# Mutational analysis of a minibinder designed against a DUF2807 domain-containing protein

The target was a DUF2807 domain-containing protein from Chitinophagaceae, possibly a single domain of it. Its site spanned a series of strands and adjoining loops rich in alanine, serine and glycine.

Target sequence: MRTVKGSGVLTTEVRTVSNAEKIKSMGSFDVEITPGATTSVKIEGDDNLVKHIITESRNGVLVIKMEDHINYSTNNKLVVYITTPHIEEVSLSGSGNIITKGKFTGSDKLKVALAGSGDADLEVNTPTVTASIAGSGNIKLSGETQDATVSIAGSGNFNGEDLKAENAKATIAGSGDAKLFADVKLDVRIAGSGSVFYKGNAAVSQKVAGSGEVKKM

Starting binder sequence: DDEAELLEEMIENFEEIMDDFEELFDLFFDGDPFGDDDDDRRRRRRRRRRRRRRGGGDDPSLRDVERALDQLEQRIARLESLQARLRRRRRR

Predicted complex (target, then binder):
Amino acid sequence: MRTVKGSGVLTTEVRTVSNAEKIKSMGSFDVEITPGATTSVKIEGDDNLVKHIITESRNGVLVIKMEDHINYSTNNKLVVYITTPHIEEVSLSGSGNIITKGKFTGSDKLKVALAGSGDADLEVNTPTVTASIAGSGNIKLSGETQDATVSIAGSGNFNGEDLKAENAKATIAGSGDAKLFADVKLDVRIAGSGSVFYKGNAAVSQKVAGSGEVKKM
Amino acid sequence: DDEAELLEEMIENFEEIMDDFEELFDLFFDGDPFGDDDDDRRRRRRRRRRRRRRGGGDDPSLRDVERALDQLEQRIARLESLQARLRRRRRR
């Protein structure tokens, strides 16, 4: 295993990828995703670190990770800029983040998955949205959906109070919290001390085992 | 500790957590108050499990719920430990 300290000399490198509708980021990268007609990927960071960053499309999934057997430190950000017409799946493992710069439309579904302590912040208009958190990280979704499903295992938080949903389902095991907007139906299930806060006019069904609560904001 | 190995282990833990999460809530909060179906795969798994337990006489569902909750808590703790190891090796 090698430890590599960032050079402090920033570079930008263009990467050729065939597809970025499903994105998996592994590590501590700052990922920015912009709607656009043509798929493109660009990485910015220390020149001696960027060359070790893998951006590779496999089975329709764009994987972003550091090469095996490399640990690194840097005083700069490692930023991955992605342009793509659609997103269907976004997953993050580690402590990095993923944000959208613009609103994504045109897909039937979006799945957002977060393992660890990182953050995701996406703006979408998608009929079906699923968000899953394992650990202590946070997912923020904004825009519009018909059906939202949120699952939290651990202490992380989901903020969807600006995601206008008709139907929502929130399931929490642990101490994490969810904020939701639902106008038709809201189903909440909690095991532990986490809570759900909601806006909108939904009919609410709740089952709570523990000290958690469901409360209108 | 190799960062790539820790991250792959975190992904495996995430998948296991979500599987156990689904099983816990299927066992503990069975039924949908709005009448919507779960996906077909989850429904088939639930029906098979109920048939096997009904044939066995006693209902071991309380033990199954307790076991699933314990496993889920252990997996979450392991994920958090992996994240803490990754954070300790890494500084700005």
């Amino acid at each position: 295993m090698r430890t590599v300290k960032g050079s402090g000399v920033l570079t930008t490198e263009v990467r050729t990828v065939s597809n970025a509708e499903k994105i998996k980021s592994m590590g501590s990268f700052d990922v920015e995703i912009t709607p656009g007609a043509t798929t493109s990927v660009k990485i910015e960071g220390d020149d001696n670190l960027v060359k070790h960053i893998i951006t590779e499309s496999r089975n329709g999934v764009l994987v972003i990770k550091m090469e095996d057997h490399i640990n690194y430190s840097t005083n700069n950000k490692l930023v991955v800029y992605i342009t793509t017409p659609h997103i269907e799946e976004v997953s993050l493992s580690g402590s990095g983040n993923i944000i959208t710069k613009g609103k994504f439309t045109g897909s039937d579904k979006l799945k957002v998955a977060l393992a660890g302590s990182g953050d995701a912040d996406l703006e979408v208009n998608t009929p079906t949205v699923t968000a899953s958190i394992a650990g202590s990280g946070n997912i923020k979704l904004s825009g519009e959906t018909q059906d939202a499903t949120v699952s939290i295992a651990g202490s992380g938080n989901f903020n969807g109070e600006d995601l206008k949903a008709e139907n929502a389902k929130a399931t929490i095991a642990g101490s994490g919290d969810a904020k939701l907007f639902a106008d038709v139906k809201l189903d909440v299930r909690i095991a532990g001390s986490g809570s759900v806060f909601y806006k909108g006019n939904a009919a609410v069904s709740q089952k709570v085992a523990g000290s958690g609560e469901v409360k209108k904001m | 500790d190799d960062e790539a190995e820790l991250l792959e282990e975190m992904i495996e833990n995430f998948e296991e957590i979500m599987d156990d999460f689904e099983e816990l809530f299927d066992l503990f909060f069975d039924g949908d108050p709005f009448g919507d179906d779960d996906d077909d795969r989850r429904r088939r798994r639930r029906r098979r499990r109920r048939r096997r337990r009904r044939g066995g006489g006693d209902d071991p569902s309380l033990r199954d719920v307790e076991r699933a909750l314990d496993q889920l808590e252990q997996r979450i703790a392991r994920l958090e430990s992996l994240q803490a190891r990754l954070r300790r090796r890494r500084r700005r």

All structures and effects on binding were computed predictions, not measurements. Each trial mutated the best design so far, termed the baseline, and was compared with it. Mutations always refer to the binder.

## Trial 1: p.Ile17Leu and p.Phe25Leu

In binder helix 1, Ile17 rested on target Ala134, while Phe25 covered target Thr171, Ile172, Ala173, Arg189 and Ala191. With both leucines present, the predicted hold on the target loosened greatly, and the baseline stood. The variant could not be placed reliably, leaving the cause unresolved.

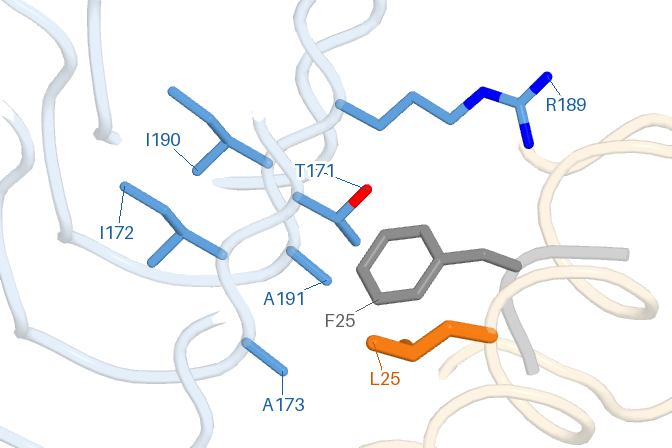
p.Phe25Leu near target Thr171, Ala173 and Arg189, with the old side chain gray, the new one orange and target residues blue. The close-ups each come from a single predicted structure, whose polar contacts are dashed; the text goes by what most predictions agree on, which may be fewer bonds.

## Trial 2: p.Ala4Asn and p.Ile11Phe

Early in helix 1, Ala4 touched target Asp68, and Ile11 touched target Met26. Taken as a pair, the mutations appeared to favor modelled binding and entered the baseline. Asn4 hydrogen-bonded to target Asp68 and the Met66 backbone, while Phe11 spread across target Lys24, Met26 and Ser91 to Ser93. Polar pairing, broader aromatic packing or both probably outweighed the loss of hydrogen bonding to target Asn71.

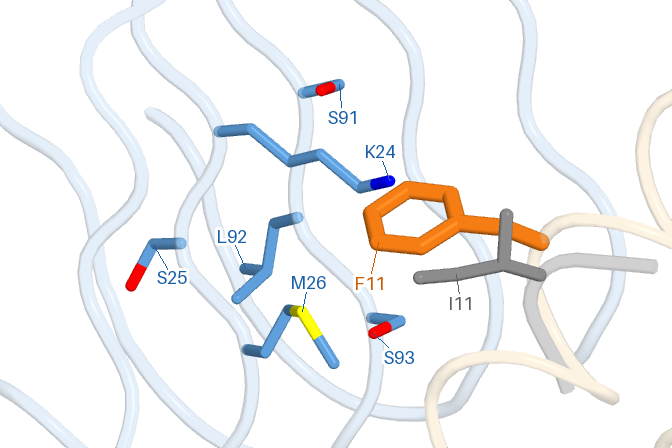
p.Ile11Phe near target Lys24, Met26 and Ser91 to Ser93.

## Trial 3: p.Asn4Asp and p.Leu72Phe

Asn4 bonded to target Met66 and Asp68, whereas Leu72, in helix 3, grazed target Ala173. After these mutations, predicted affinity was far lower, and neither was kept. No dependable pose emerged. Aspartate lacks asparagine's donor amide and might have repelled target Asp68, although the bulkier Phe72 could also have contributed.

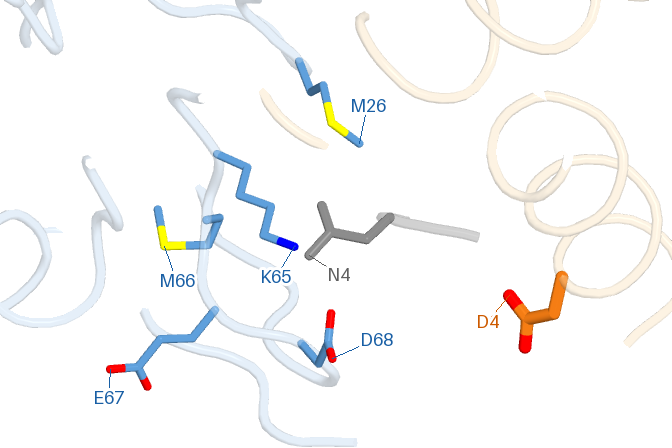
p.Asn4Asp, superimposed on the baseline pose, near target Met66 and Asp68.

## Trial 4: p.Phe14Ala and p.Ile76Leu

Phe14, in helix 1, covered target Ala113 to Ala115, Ser132 and Ala134; Ile76, in helix 3, met target Ala153. Relative to the baseline, the variant reduced predicted binding and was dropped. Leu76 packed against target Ala153 and Gly154, but Ala14 only brushed target Ala115 and Ala134. These small target residues probably needed a large side chain to reach them.

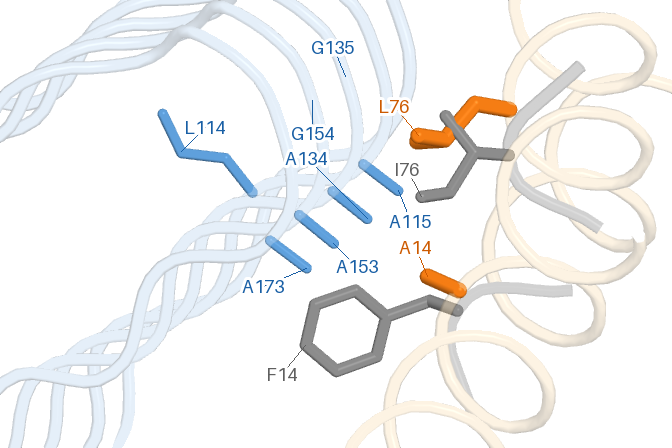
p.Phe14Ala and p.Ile76Leu near target Ala115, Ala134 and Ala153.

## Trial 5: p.Glu3Pro, p.Phe29Ala, p.Pro33Phe and p.Arg89Leu

Phe29, late in helix 1, lay against target Arg189, Ile190 and Lys207. Glu3 (helix 1), Pro33 (loop) and Arg89 (helix 3) made glancing contacts, including target Tyr72, Asp187 and Asn71, respectively. With all four mutations present, the predicted hold tightened, giving a new baseline. Pro3 packed against target Met1 and Asn71, and the Leu89 backbone hydrogen-bonded to that asparagine. Ala29 and Phe33 made little or no contact, but binder Met10 and Phe34 gained target Ala115 and Ala209, respectively. No single mutation could be credited.

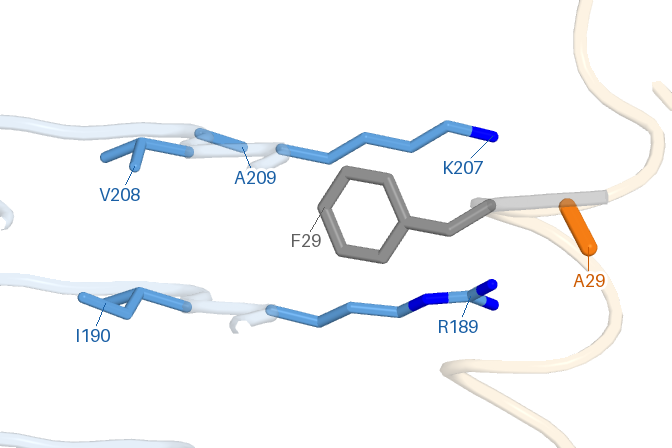
p.Phe29Ala near target Arg189, Ile190 and Lys207.

## Trial 6: p.Asp1Ile, p.Pro3Lys, p.Phe11Arg and p.Glu80Pro

Phe11 occupied the patch around target Met26 and Leu92, and Pro3 met target Met1 and Asn71. Terminal Asp1 skimmed target Met1, and Glu80, in helix 3, skimmed target Gly135 and Ser136. Taken together, the mutations appeared to disfavor modelled binding strongly and were discarded. The binder's placement became uncertain. Exchanging the well-packed Phe11 ring for a charge was one plausible cause.

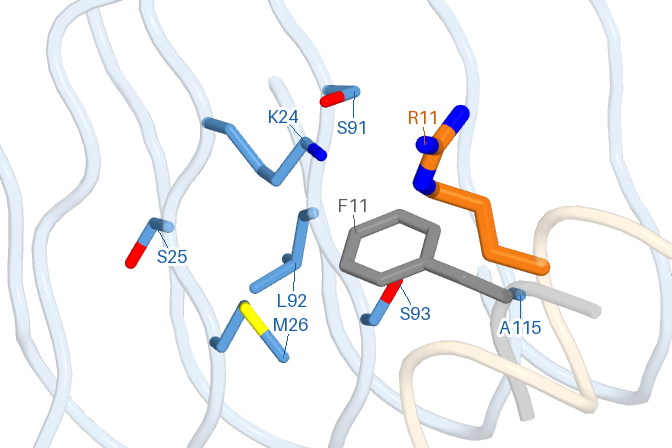
p.Phe11Arg near target Lys24, Met26 and Leu92.

## Trial 7: p.Glu8Phe and p.Ile76Leu

Glu8, in helix 1, formed a salt bridge with target Lys24 and touched target Met26; Ile76 contacted target Ala153 and Gly154. After the mutations, computed affinity was about the same, so the baseline remained. Phe8 lost the bridge and scarcely reached Met26, Leu76 preserved its contacts, and binder Asp2 gained a hydrogen bond to target His69. The bridge therefore seemed dispensable.

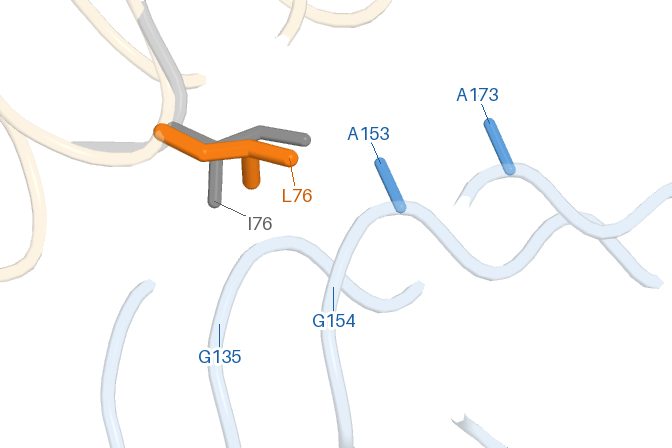
p.Ile76Leu near target Ala153 and Gly154.

## Trial 8: p.Asn4Val, p.Leu7Lys, p.Leu79Ile and p.Gln83Thr

In helix 1, Asn4 bonded to target Met66 and Asp68, and Leu7 lay on target Met26, Gly27 and Ser93. In helix 3, Leu79 met target Ala134, and Gln83 grazed the loops around target Gly94 and Ser117. The variant's predicted effect was to reduce binding sharply, and it was set aside. Although no reliable pose was available, removing the Asn4 amide and charging a hydrophobic contact were plausible liabilities.

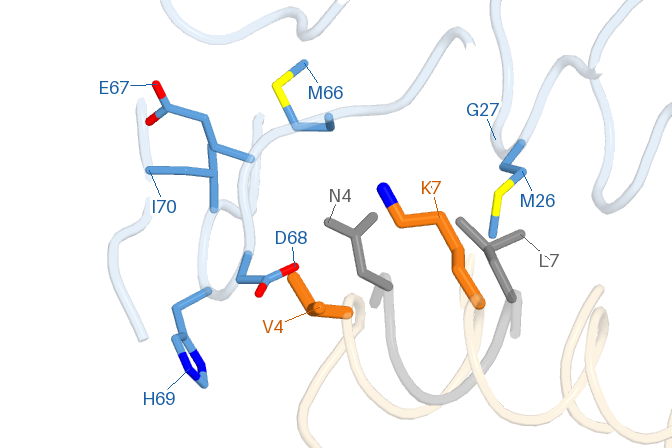
p.Leu7Lys and p.Asn4Val near target Met26, Met66 and Asp68.

## Trial 9: p.Leu7Tyr, p.Phe21Leu, p.Phe25Ile and p.Gln83Glu

Leu7 and Gln83 sat as before. Phe21, in helix 1, covered target Ser151 to Ala153 and Thr171 to Ala173, with Phe25 extending to target Ala191. With these mutations present, the predicted hold stayed about level, and none was retained. Tyr7 added target Gly94, and Glu83 hydrogen-bonded to target Ser117. Leu21 kept only target Ser151 and Thr171, and Ile25 only the latter. Gains and losses may have cancelled.

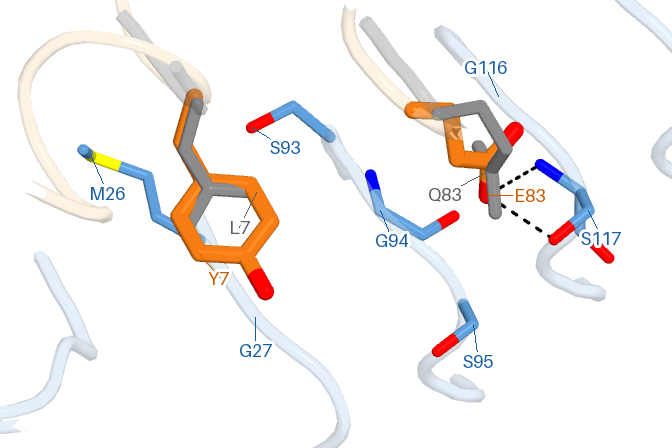
p.Leu7Tyr and p.Gln83Glu near target Met26, Gly94 and Ser117.

## Trial 10: p.Leu7Tyr and p.Phe28Leu

Leu7 contacted target Met26, Gly27 and Ser93, while Phe28, late in helix 1, contacted target Ala191 and Ala209. Taken on its own, this pair appeared to favor modelled binding and was carried forward. Tyr7 again reached target Gly94 and kept the backbone hydrogen bond to target Ser93. Because Leu28 made only faint contact, the tyrosine ring lying over exposed glycines was the likelier contributor, though it was not tested alone.

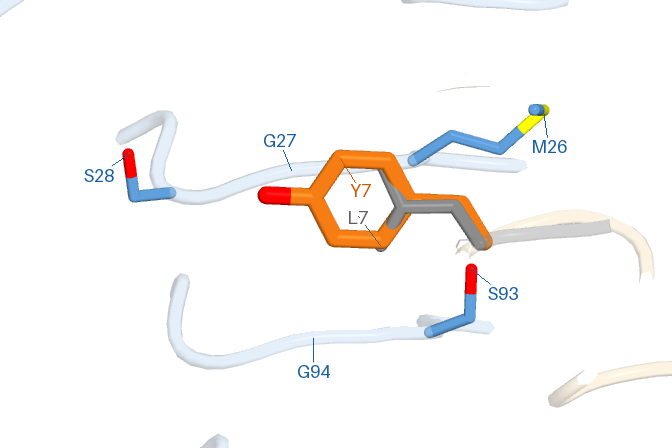
p.Leu7Tyr near target Met26, Gly27, Ser93 and Gly94.

## Trial 11: p.Asp2Asn and p.Phe21Leu

Asp2, in the N-terminal loop, bonded to the target His69 backbone beside the like-charged target Asp68. Phe21 spanned the strands bearing target Ala153 and Ala173. After the mutations, expected affinity was essentially unchanged, and the baseline stood. Asn2 hydrogen-bonded to target Asp68, while Leu21 retained only target Thr171 and Ala173. Relief of repulsion may have offset the reduced packing.

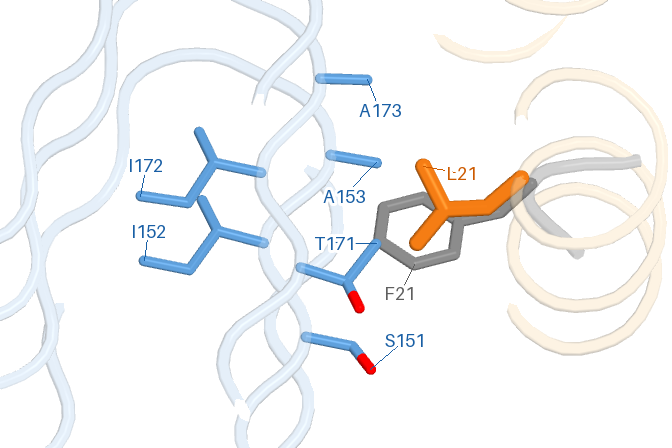
p.Phe21Leu near target Ala153, Thr171 and Ala173.

## Trial 12: p.Ala29Phe and p.Asp64Leu

Neither Ala29 nor Asp64, in helix 3, consistently touched the target. The variant did essentially nothing to predicted binding and was not adopted. Leu64 made no stable contact. Phe29 engaged target Arg189, Lys207 and Val208, but binder Phe34 lost target Lys207 to Ala209, suggesting that the rings competed for one surface.

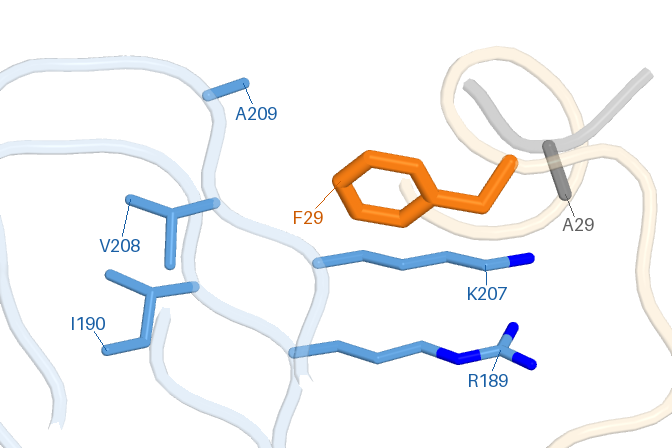
p.Ala29Phe near target Arg189, Lys207 and Val208.

## Trial 13: p.Leu79Arg and p.Leu89Thr

Leu79 rested on target Ala134, and the Leu89 backbone bonded to target Asn71. With both mutations present, the predicted hold loosened greatly, and they were rejected. Arg79 contacted target Ala134 and Gly135, Thr89 lost the hydrogen bond, and binder Met10 lost target Gly94 and Ala115. A charge on this nonpolar patch may have compounded those losses.

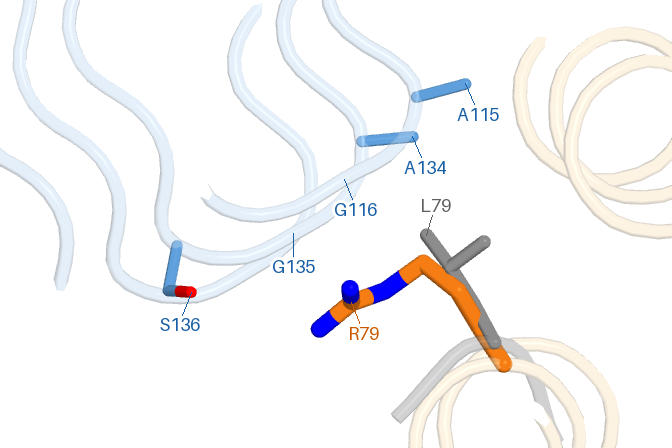
p.Leu79Arg near target Ala115, Ala134 and Gly135.

## Trial 14: p.Phe14Trp and p.Leu24Ile

Phe14 covered the patch around target Ala115, while Leu24, also in helix 1, brushed target Ala173 and Ala191. Taken together, the mutations appeared to disfavor modelled binding and were not kept. Trp14 lost target Leu114, and Ile24 had no lasting contact. The larger ring may have fitted less well, although these modest changes did not fully explain the result.

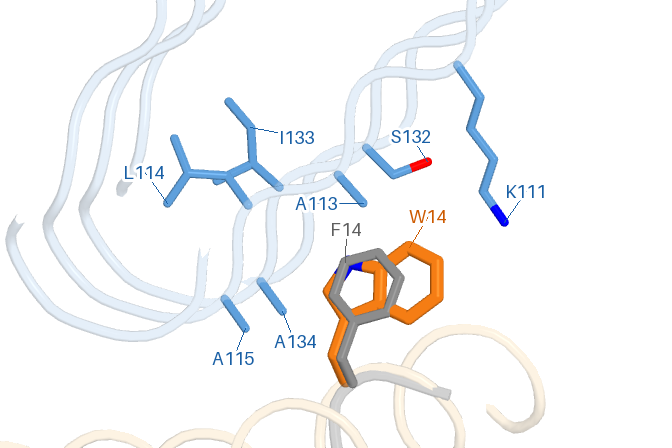
p.Phe14Trp near target Leu114, Ala115 and Ala134.

## Trial 15: p.Phe14Asn and p.Arg90Trp

Phe14 sat as before, and Arg90, in helix 3, lightly touched target Ser28 and Asn71 to Ser73. After the mutations, predicted affinity was far lower, and the baseline remained. Trp90 packed against target Ser28 and Tyr72, but Asn14 retained only target Ala115 and Ala134. A small polar amide probably suited this largely nonpolar patch poorly.

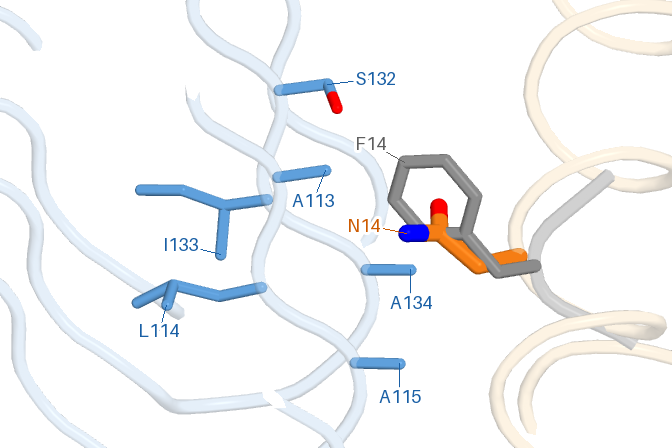
p.Phe14Asn near target Ala113, Ala115 and Ala134.

## Final design and interface preferences

The best design arose in trial 10 and was predicted to bind far better than the start. It carried p.Glu3Pro, p.Ala4Asn, p.Leu7Tyr, p.Ile11Phe, p.Phe28Leu, p.Phe29Ala, p.Pro33Phe and p.Arg89Leu.

Final binder sequence: DDPNELYEEMFENFEEIMDDFEELFDLLADGDFFGDDDDDRRRRRRRRRRRRRRGGGDDPSLRDVERALDQLEQRIARLESLQARLRRLRRR

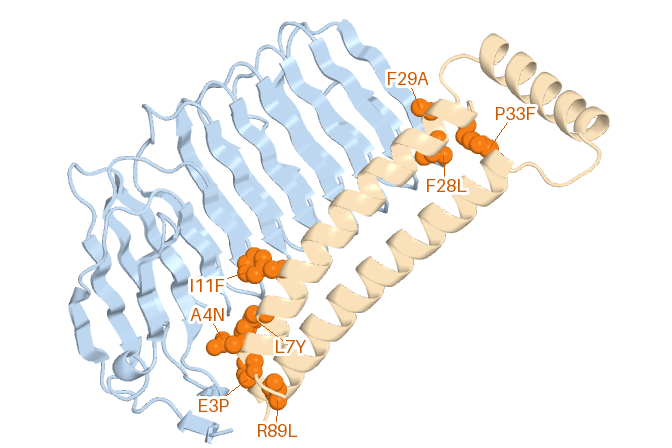
The final complex, with the target pale blue, the binder pale orange and side chains differing from the start as orange spheres.

The predictions favored a row of aromatic side chains along helix 1, laid over mostly small target residues: binder Tyr7 and Phe11 around target Met26 and Ser93, and binder Phe14 over target Ala115 and Ala134. Binder Phe21 and Phe25 extended the row, although leucine at 21 and isoleucine at 25 were tolerated alongside other mutations. One ring near target Lys207 seemed sufficient. The favored designs also had an amide at binder position 4 facing target Asp68, aliphatic side chains at 17, 76 and 79, and a backbone hydrogen bond from Leu89 to target Asn71.

Because mutations were always combined, these preferences remained inferences. The predictions argued against alanine, asparagine or tryptophan at binder position 14, aspartate or valine at 4, paired leucines at 17 and 25, and positive charges at 7, 11 or 79.